# Antibody Fv designs against an Alphaproteobacteria transcriptional regulator

The target was a transcriptional regulator from Alphaproteobacteria, possibly a single domain of it.

Target sequence: MLSGIQIKMARSALDWSLKDLADACGLSEKTIRRLESERMIQSTTVKTLTLVKSTLEAAGIEFLGTPDDRPGIRIGRPSSKCE

Starting heavy and light chains, each numbered sequentially: VH: EVQLVQSGPELKKPGASVKVSCKASGYTFTSYAMNWVRQAPGQGLEWMGWINTVAGKATYADDFKGRFVFSLDTSVSTAYLQISSLKAEDTAVYYCERAFSGENWGQGTLVTVSS VL: DIQVTQSPSSLSASVGDRVTITCITSTDSSIRLNWYQQKPGKVPKLLISGGNSLQPGVPSRFSGSGSGTDFTLTISSLQPEDVATYYCLQSRGLRYTFGQGTKVEIK

Predicted starting complex, target first:
Amino acid sequence: MLSGIQIKMARSALDWSLKDLADACGLSEKTIRRLESERMIQSTTVKTLTLVKSTLEAAGIEFLGTPDDRPGIRIGRPSSKCE
Amino acid sequence: EVQLVQSGPELKKPGASVKVSCKASGYTFTSYAMNWVRQAPGQGLEWMGWINTVAGKATYADDFKGRFVFSLDTSVSTAYLQISSLKAEDTAVYYCERAFSGENWGQGTLVTVSS
Amino acid sequence: DIQVTQSPSSLSASVGDRVTITCITSTDSSIRLNWYQQKPGKVPKLLISGGNSLQPGVPSRFSGSGSGTDFTLTISSLQPEDVATYYCLQSRGLRYTFGQGTKVEIK
Repeated sequence: MLSGIQIKMARSALDWSLKDLADACGLSEKTIRRLESERMIQSTTVKTLTLVKSTLEAAGIEFLGTPDDRPGIRIGRPSSKCE
Repeated sequence: EVQLVQSGPELKKPGASVKVSCKASGYTFTSYAMNWVRQAPGQGLEWMGWINTVAGKATYADDFKGRFVFSLDTSVSTAYLQISSLKAEDTAVYYCERAFSGENWGQGTLVTVSS
Repeated sequence: DIQVTQSPSSLSASVGDRVTITCITSTDSSIRLNWYQQKPGKVPKLLISGGNSLQPGVPSRFSGSGSGTDFTLTISSLQPEDVATYYCLQSRGLRYTFGQGTKVEIK
């Protein structure tokens, strides 16, 4: 679903340290470091990945692509629009 | 449509506690963190912190570590701010704001603390 | 701690005047600087995100510029409905800081 590099890109764009992201998620720095080292995050429970992803999205990150297809981010989520 | 509806105004005496609610609708509650912002009468906006709506983990600004507690009830899509041991300087409007976009604010809750 | 210095604290201008408000941050805040408008008794309204991205429905006379640590909100031609207090917000890292606000009035 996500790659570790996408997580690292996202927190770097927010200027968050490993500790900042860990604290925001309620996870350990070790857990975040492990996620960031994985090319394709498969060994993590859906709950842990969902928590990290939702935390970064709530902070303004949009994830693009997949680990196998142009993995990236966009900074700033679109404004609310009807439809 | 995204809406954040806060509980009504509160009049309290020093030393009491208050719990402000912020009920969200029109979006998936757990997809966005919730910010809390204070504005004392005639003063500027002051960020108090935010709560992760998935983990329930709060992050507080330095001046709000202590008597201020953020919490959630995800079953009713509601965030809470509790202030204990109220002081006169806690008199303010308290806003919830859905994190990131900056577009979605609650209407504010006036808390007045007077003897 | 990231400091934010907003200036001026108040200003008075005539309708049609160009108005500028500045925020200076103690650290690079380029992608994390927002501008808000707050009218008396109302909730803050987001005008500009990311330093320069104008929000939908905001009149084009509002613009944001700057990068790094120096940011400017400009109203190219002040209108009566622009009477408000304006705030910048930096949100770099986990620490968010509002500027102290700029009260804009019509002469």

All structures and binding outcomes here were computational predictions, and none was measured.

## Heavy Lys57 to Val

Heavy Lys57, in CDR-H2, had no assignable contacts because the starting design could not be placed reliably on the target. Changing it to Val gave a large predicted gain and became the running best. Val57 grazed target Asp23, Ala24, Cys25 and Gly26. Such faint contacts explained little, though shedding a long, charged side chain may have let the loop settle.

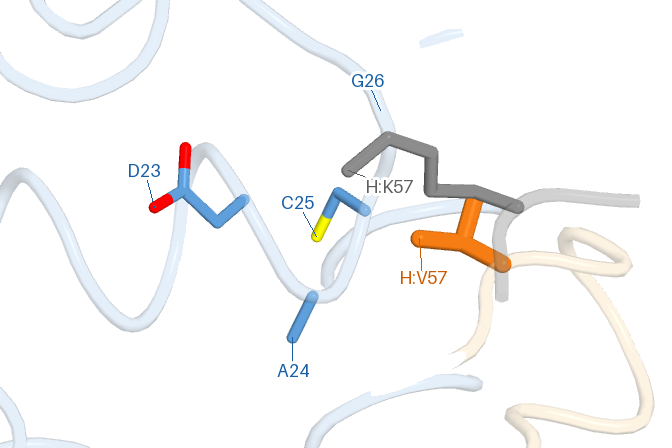
Heavy Lys57 to Val beside target Asp23 to Gly26, with the old side chain gray, the new one orange and target residues blue. Here and below, any dashes link polar atoms that lie close in one sampled model; the description keeps to bonds found in a majority of the models.

## Heavy Ser31 to Tyr, Val54 to Leu, Val57 to Glu; light Leu94 to Tyr

Heavy Ser31 hydrogen-bonded through its backbone to target Arg77, heavy Val54 lay against target Leu51 and Ser54, and heavy Val57 skimmed the target's Asp23 region. Light Leu94 rested on target Trp16 and Asp20.

Together the changes brought a large predicted loss. The pose shifted, and although light Tyr94 added target Ala24 to its contacts, all three new heavy residues lost steady contact. Heavy Glu57 may have been repelled by target Asp23.

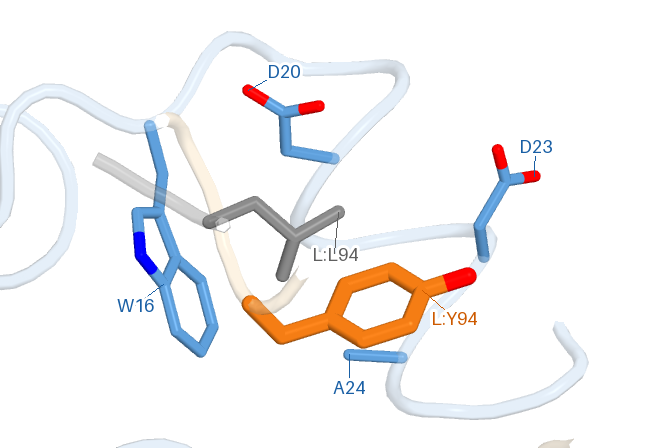
Light Leu94 to Tyr, with target Trp16, Asp20, Asp23 and Ala24.

## Heavy Ala55 to Thr

Heavy Ala55 sat against target Cys25. With Thr in its place, the predicted loss was large. Thr55 made no lasting contact, and heavy Phe100 left target Gly60. The branched side chain perhaps did not fit the loop as it then stood.

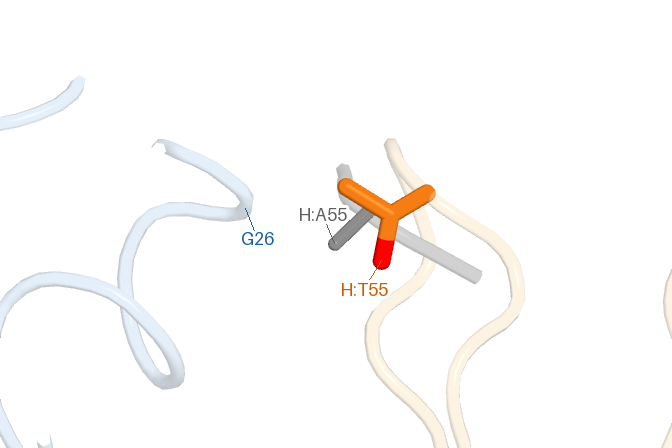
Heavy Ala55 to Thr near target Gly26, with the old binder laid onto the new pose.

## Heavy Asn52 to Ser, Ala55 to Thr, Val57 to Tyr

Heavy Asn52 hydrogen-bonded to target Thr55 and the backbone of target Ala24, while heavy Ala55 and Val57 lay by target Cys25. This design suffered a large predicted loss, leaving no dependable pose. Removing the amide's bonds while enlarging two nearby residues may have unsettled CDR-H2.

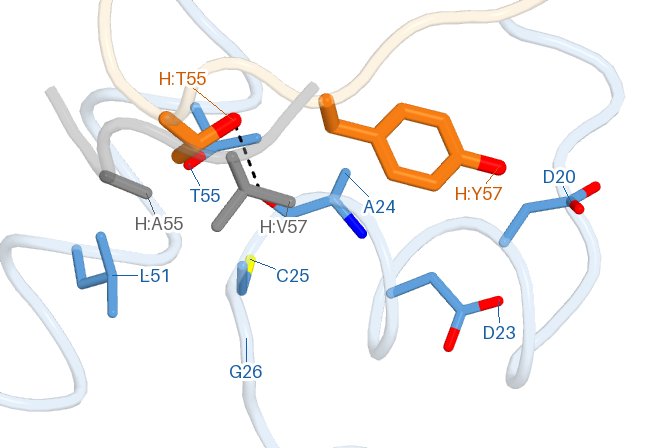
Heavy Val57 to Tyr and Ala55 to Thr, with target residues including Asp23, Ala24, Cys25 and Leu51.

## Heavy Asn52 to Asp, Phe100 to Tyr, Ser101 to Arg

Heavy Asn52 held its two hydrogen bonds. In CDR-H3, heavy Phe100 covered target Ala58, Ala59 and Gly60, and heavy Ser101 had no stable partner. A large predicted loss followed, and the binding position became uncertain. Asp normally cannot donate a hydrogen bond to a backbone carbonyl as Asn can, though either CDR-H3 change could also have contributed.

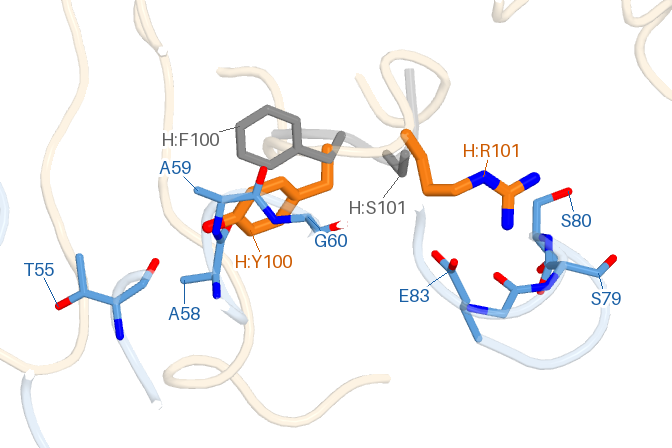
Heavy Phe100 to Tyr and Ser101 to Arg, laid onto the earlier pose, near target Ala58 to Gly60 and Pro78 to Ser80.

## Light Gly93 to Phe

Light Gly93, in CDR-L3, used its backbone to hydrogen-bond with the backbone of target Leu14 and with target Trp16. Phe alone caused a large predicted loss, with no reliable placement. This close approach probably depended on glycine's small size or backbone freedom.

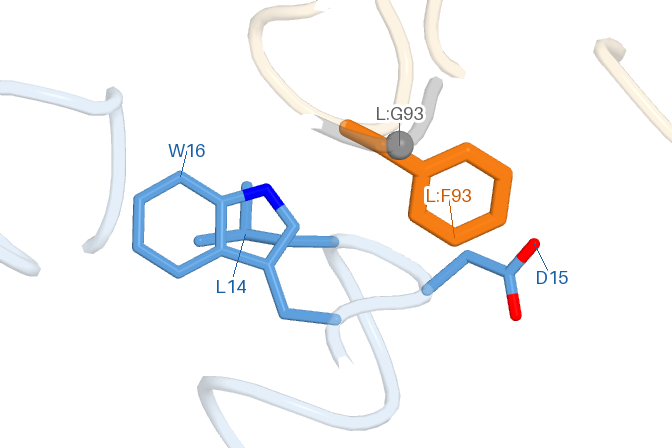
Light Gly93 to Phe, laid onto the earlier pose, with target Leu14, Asp15 and Trp16.

## Heavy Ala33 to Asn, Asn52 to Ser, Ala55 to Thr; light Ile31 to Ala

Heavy Ala33 brushed target Ala58, heavy Asn52 bonded to target Ala24 and Thr55, and heavy Ala55 met target Cys25. Light Ile31 leaned on target Ile75. The four changes produced a predicted gain and were carried forward as the running best.

Heavy Asn33 lay against target Ala58 and bonded to its backbone through both main chain and side chain. Heavy Ser52 only grazed target Ala24, while heavy Thr55 took over the bond to that backbone and contacted target Cys25 and Leu51. Light Ala31 still reached target Ile75, but heavy Trp50 left target Ala24. Ser52 and Thr55 had both appeared in a losing design, so their value seemed to depend on the accompanying residues.

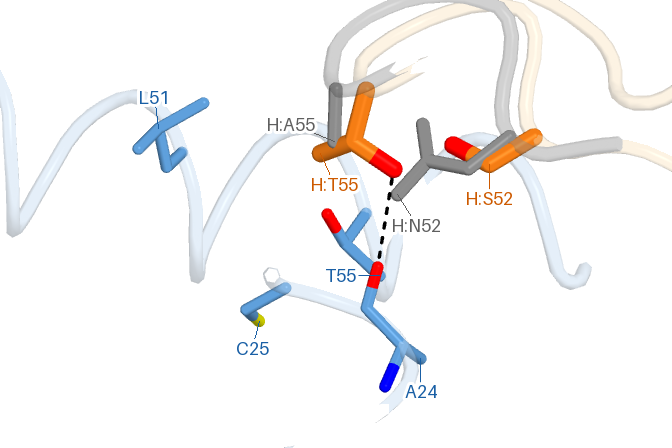
Heavy Ala55 to Thr and Asn52 to Ser, with target Ala24, Cys25, Leu51 and Thr55.

## Heavy Gly26 to Arg, Val57 to Tyr, Arg98 to Asn

Heavy Gly26 had no steady contact, heavy Val57 skimmed target Asp23, Ala24 and Gly26, and heavy Arg98 just reached target Ser80. The result was a predicted gain, making this the running best.

Heavy Tyr57 settled against target Asp23 and Ala24, while heavy Arg26 and Asn98 made no lasting contacts. Two hydrogen bonds disappeared: heavy Asn33's side chain to target Ala58, and light Gly93 to target Trp16. The ring's broader coverage of the target helix plausibly helped, but its effect was not isolated.

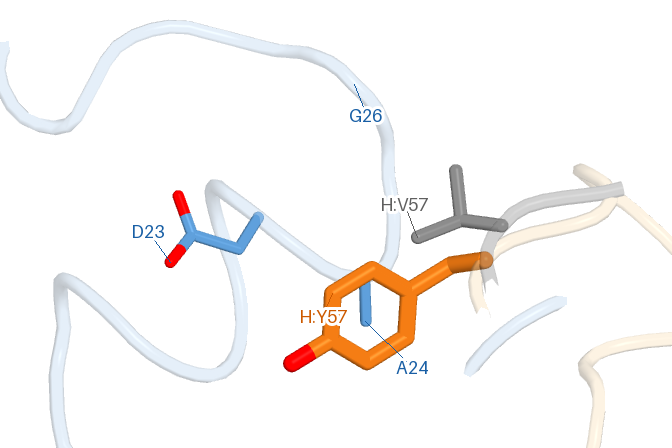
Heavy Val57 to Tyr, with target Asp23, Ala24 and Gly26.

## Heavy Thr30 to Ser, Ser31 to Arg, Thr55 to Val

Heavy Thr30 brushed target Ala58, heavy Ser31 bonded to target Arg77, and heavy Thr55 bonded to target Ala24. Changing all three led to a large predicted loss.

Heavy Ser30 kept the faint contact, and heavy Arg31 traded the backbone bond for a salt bridge with target Glu83. Heavy Val55 still met target Cys25 and Leu51 but, lacking a hydroxyl, lost its hydrogen bond. A salt bridge at the target's probably mobile end may have been poor compensation.

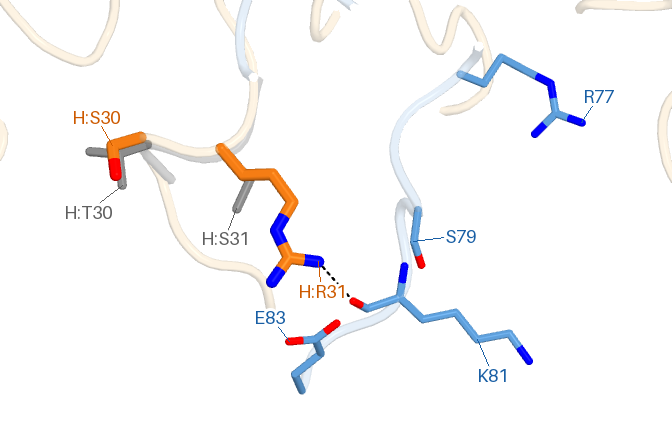
Heavy Ser31 to Arg and Thr30 to Ser, with target Arg77, Ser79, Lys81 and Glu83.

## Heavy Tyr57 to Arg; light Ser30 to Glu, Arg92 to Tyr, Leu94 to Ile

Heavy Tyr57 covered target Asp23 and Ala24, and light Ser30 had no stable partner. Light Arg92 bonded to the backbones of target Ser12 and Ala13 and lay against Ala13 and Asp15. Light Leu94 rested on target Trp16 and Asp20.

The predicted loss was large, and no trustworthy pose emerged. Arginine suits the exposed carbonyls at a helix end, so removing light Arg92 was one plausible cause.

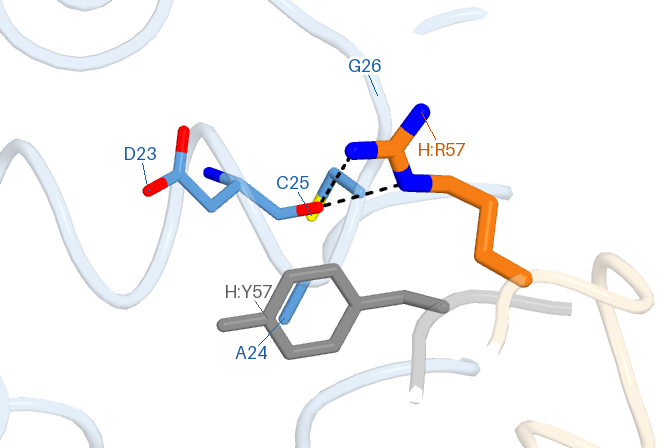
Heavy Tyr57 to Arg, with target Asp23 to Gly26.

## Heavy Ser31 to Lys, Tyr32 to Asp, Thr55 to Tyr, Glu103 to Tyr

Heavy Ser31 and Thr55 bonded to target Arg77 and Ala24, respectively. Heavy Tyr32 grazed target Ala58, Arg77 and Ser80, and heavy Glu103 grazed target Ser80. This combination showed a large predicted loss and could not be placed with confidence. Heavy Tyr55 may have been too bulky for the space by target Cys25 and Leu51.

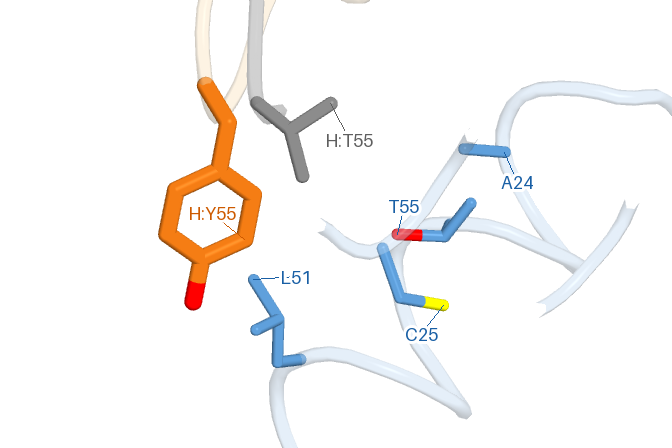
Heavy Thr55 to Tyr, laid onto the earlier pose, with target Ala24, Cys25, Leu51 and Thr55.

## Heavy Ser31 to Ile, Tyr57 to Asn, Glu103 to Tyr

Heavy Ser31 bonded to target Arg77, heavy Tyr57 covered target Asp23 and Ala24, and heavy Glu103 lightly touched target Ser80. Replacing them gave a large predicted loss and an unresolved pose. Losing the ring at 57 or crowding position 31 could have been responsible.

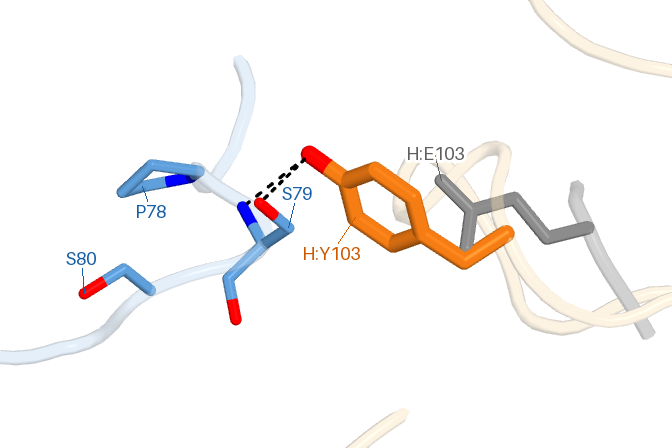
Heavy Glu103 to Tyr, with target Pro78, Ser79 and Ser80.

## Heavy Thr55 to Met, Tyr57 to Lys, Phe100 to Pro; light Gly93 to Phe

Heavy Thr55 and Tyr57 flanked target Ala24, heavy Phe100 covered target Ala59 and Gly60, and light Gly93 bonded to target Leu14. A large predicted loss resulted, with no credible pose. Light Phe93 had already been damaging alone, and heavy Lys57 restored the residue of the poorly placed starting design.

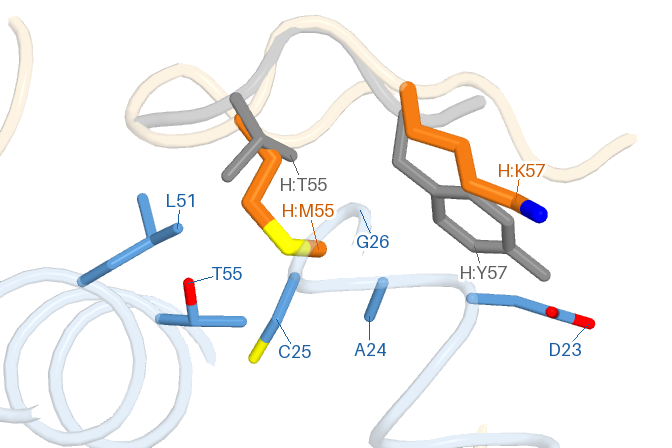
Heavy Thr55 to Met and Tyr57 to Lys, laid onto the earlier pose, with target Asp23 to Gly26, Leu51 and Thr55.

## Heavy Tyr57 to Arg, Phe100 to Trp, Asn104 to Lys; light Arg92 to Asn

Heavy Tyr57 lay on target Asp23 and Ala24, heavy Phe100 lay on target Ala59 and Gly60, and heavy Asn104 brushed target Ser80. Light Arg92 bonded to target Ser12 and Ala13. The design took a large predicted loss and had no settled position. Three established contact residues changed at once, so the cause remained unclear.

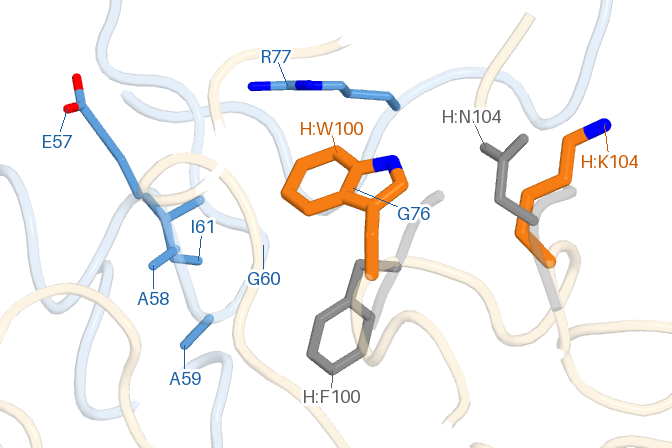
Heavy Phe100 to Trp and Asn104 to Lys, with target Glu57 to Ile61, Gly76 and Arg77.

## Heavy Tyr32 to Trp, Ser101 to Gln; light Gly93 to Lys

Heavy Tyr32 skimmed target Ala58, Arg77 and Ser80, heavy Ser101 skimmed target Ser80, and light Gly93 bonded to target Leu14. The outcome was a large predicted loss.

Heavy Trp32 lay against target Arg77, and heavy Gln101 bonded to its backbone. Light Lys93 met target Asp15 but lost the Leu14 bond. Light Leu94 gained target Leu14 and Ala59, while heavy Thr55, heavy Phe100 and light Ala31 left target Leu51, Ala59 and Ile75, respectively. As with Phe, a side chain at light 93 may have disturbed the close fit.

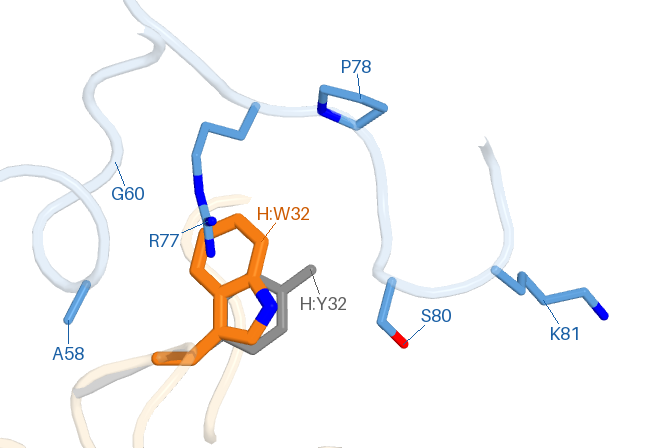
Heavy Tyr32 to Trp, with target residues including Ala58, Arg77 and Ser80.

## The overall best design

The best design came from the changes of heavy Gly26 to Arg, Val57 to Tyr and Arg98 to Asn. It retained heavy Asn33, Ser52 and Thr55 and light Ala31, and showed a large predicted gain over the start, with a confidently modelled interface.

Final sequences: VH: EVQLVQSGPELKKPGASVKVSCKASRYTFTSYNMNWVRQAPGQGLEWMGWISTVTGYATYADDFKGRFVFSLDTSVSTAYLQISSLKAEDTAVYYCENAFSGENWGQGTLVTVSS VL: DIQVTQSPSSLSASVGDRVTITCITSTDSSARLNWYQQKPGKVPKLLISGGNSLQPGVPSRFSGSGSGTDFTLTISSLQPEDVATYYCLQSRGLRYTFGQGTKVEIK

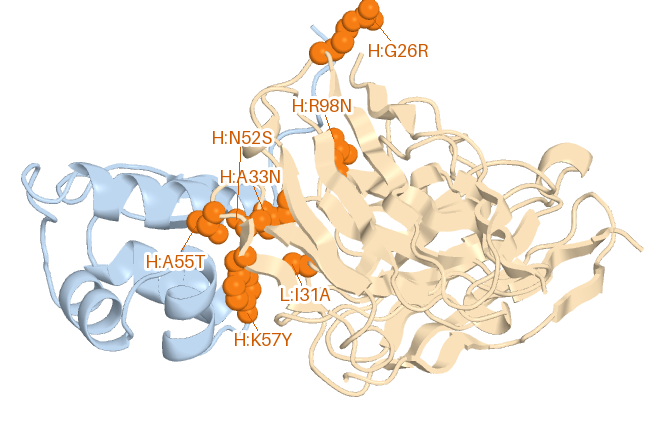
The final complex, with the target pale blue, the binder pale orange and side chains differing from the start as orange spheres.

## What the predictions favored

The predictions favored hydrogen bonds to the target's backbone, surrounded by close packing. Light Arg92 bonded to target Ser12 and Ala13, and light Gly93 to target Leu14. Light Leu94 and heavy Trp50 supplied hydrophobic surfaces for target Trp16.

In CDR-H2, the favored set was compact heavy Val54 against target Ser54 and Thr55, a hydroxyl-bearing heavy Thr55 at target Ala24, and aromatic heavy Tyr57 over target Asp23 and Ala24. Heavy Thr55 was favored only in combination, alongside heavy Asn33, heavy Ser52 and light Ala31.

Heavy Asn33 and Phe100 and light Arg32 engaged target Ala58 to Gly60. Light Ala31 and Arg32 met target Ile75, and the backbone of a small heavy Ser31 held target Arg77.

The clearest thing to avoid was bulk at light 93. Charge at heavy 57, larger residues at heavy 31, and replacements for heavy Phe100 or light Arg92 also accompanied predicted losses, though always alongside other changes. New contacts near the target's C-terminus did not rescue designs that gave up established backbone bonds.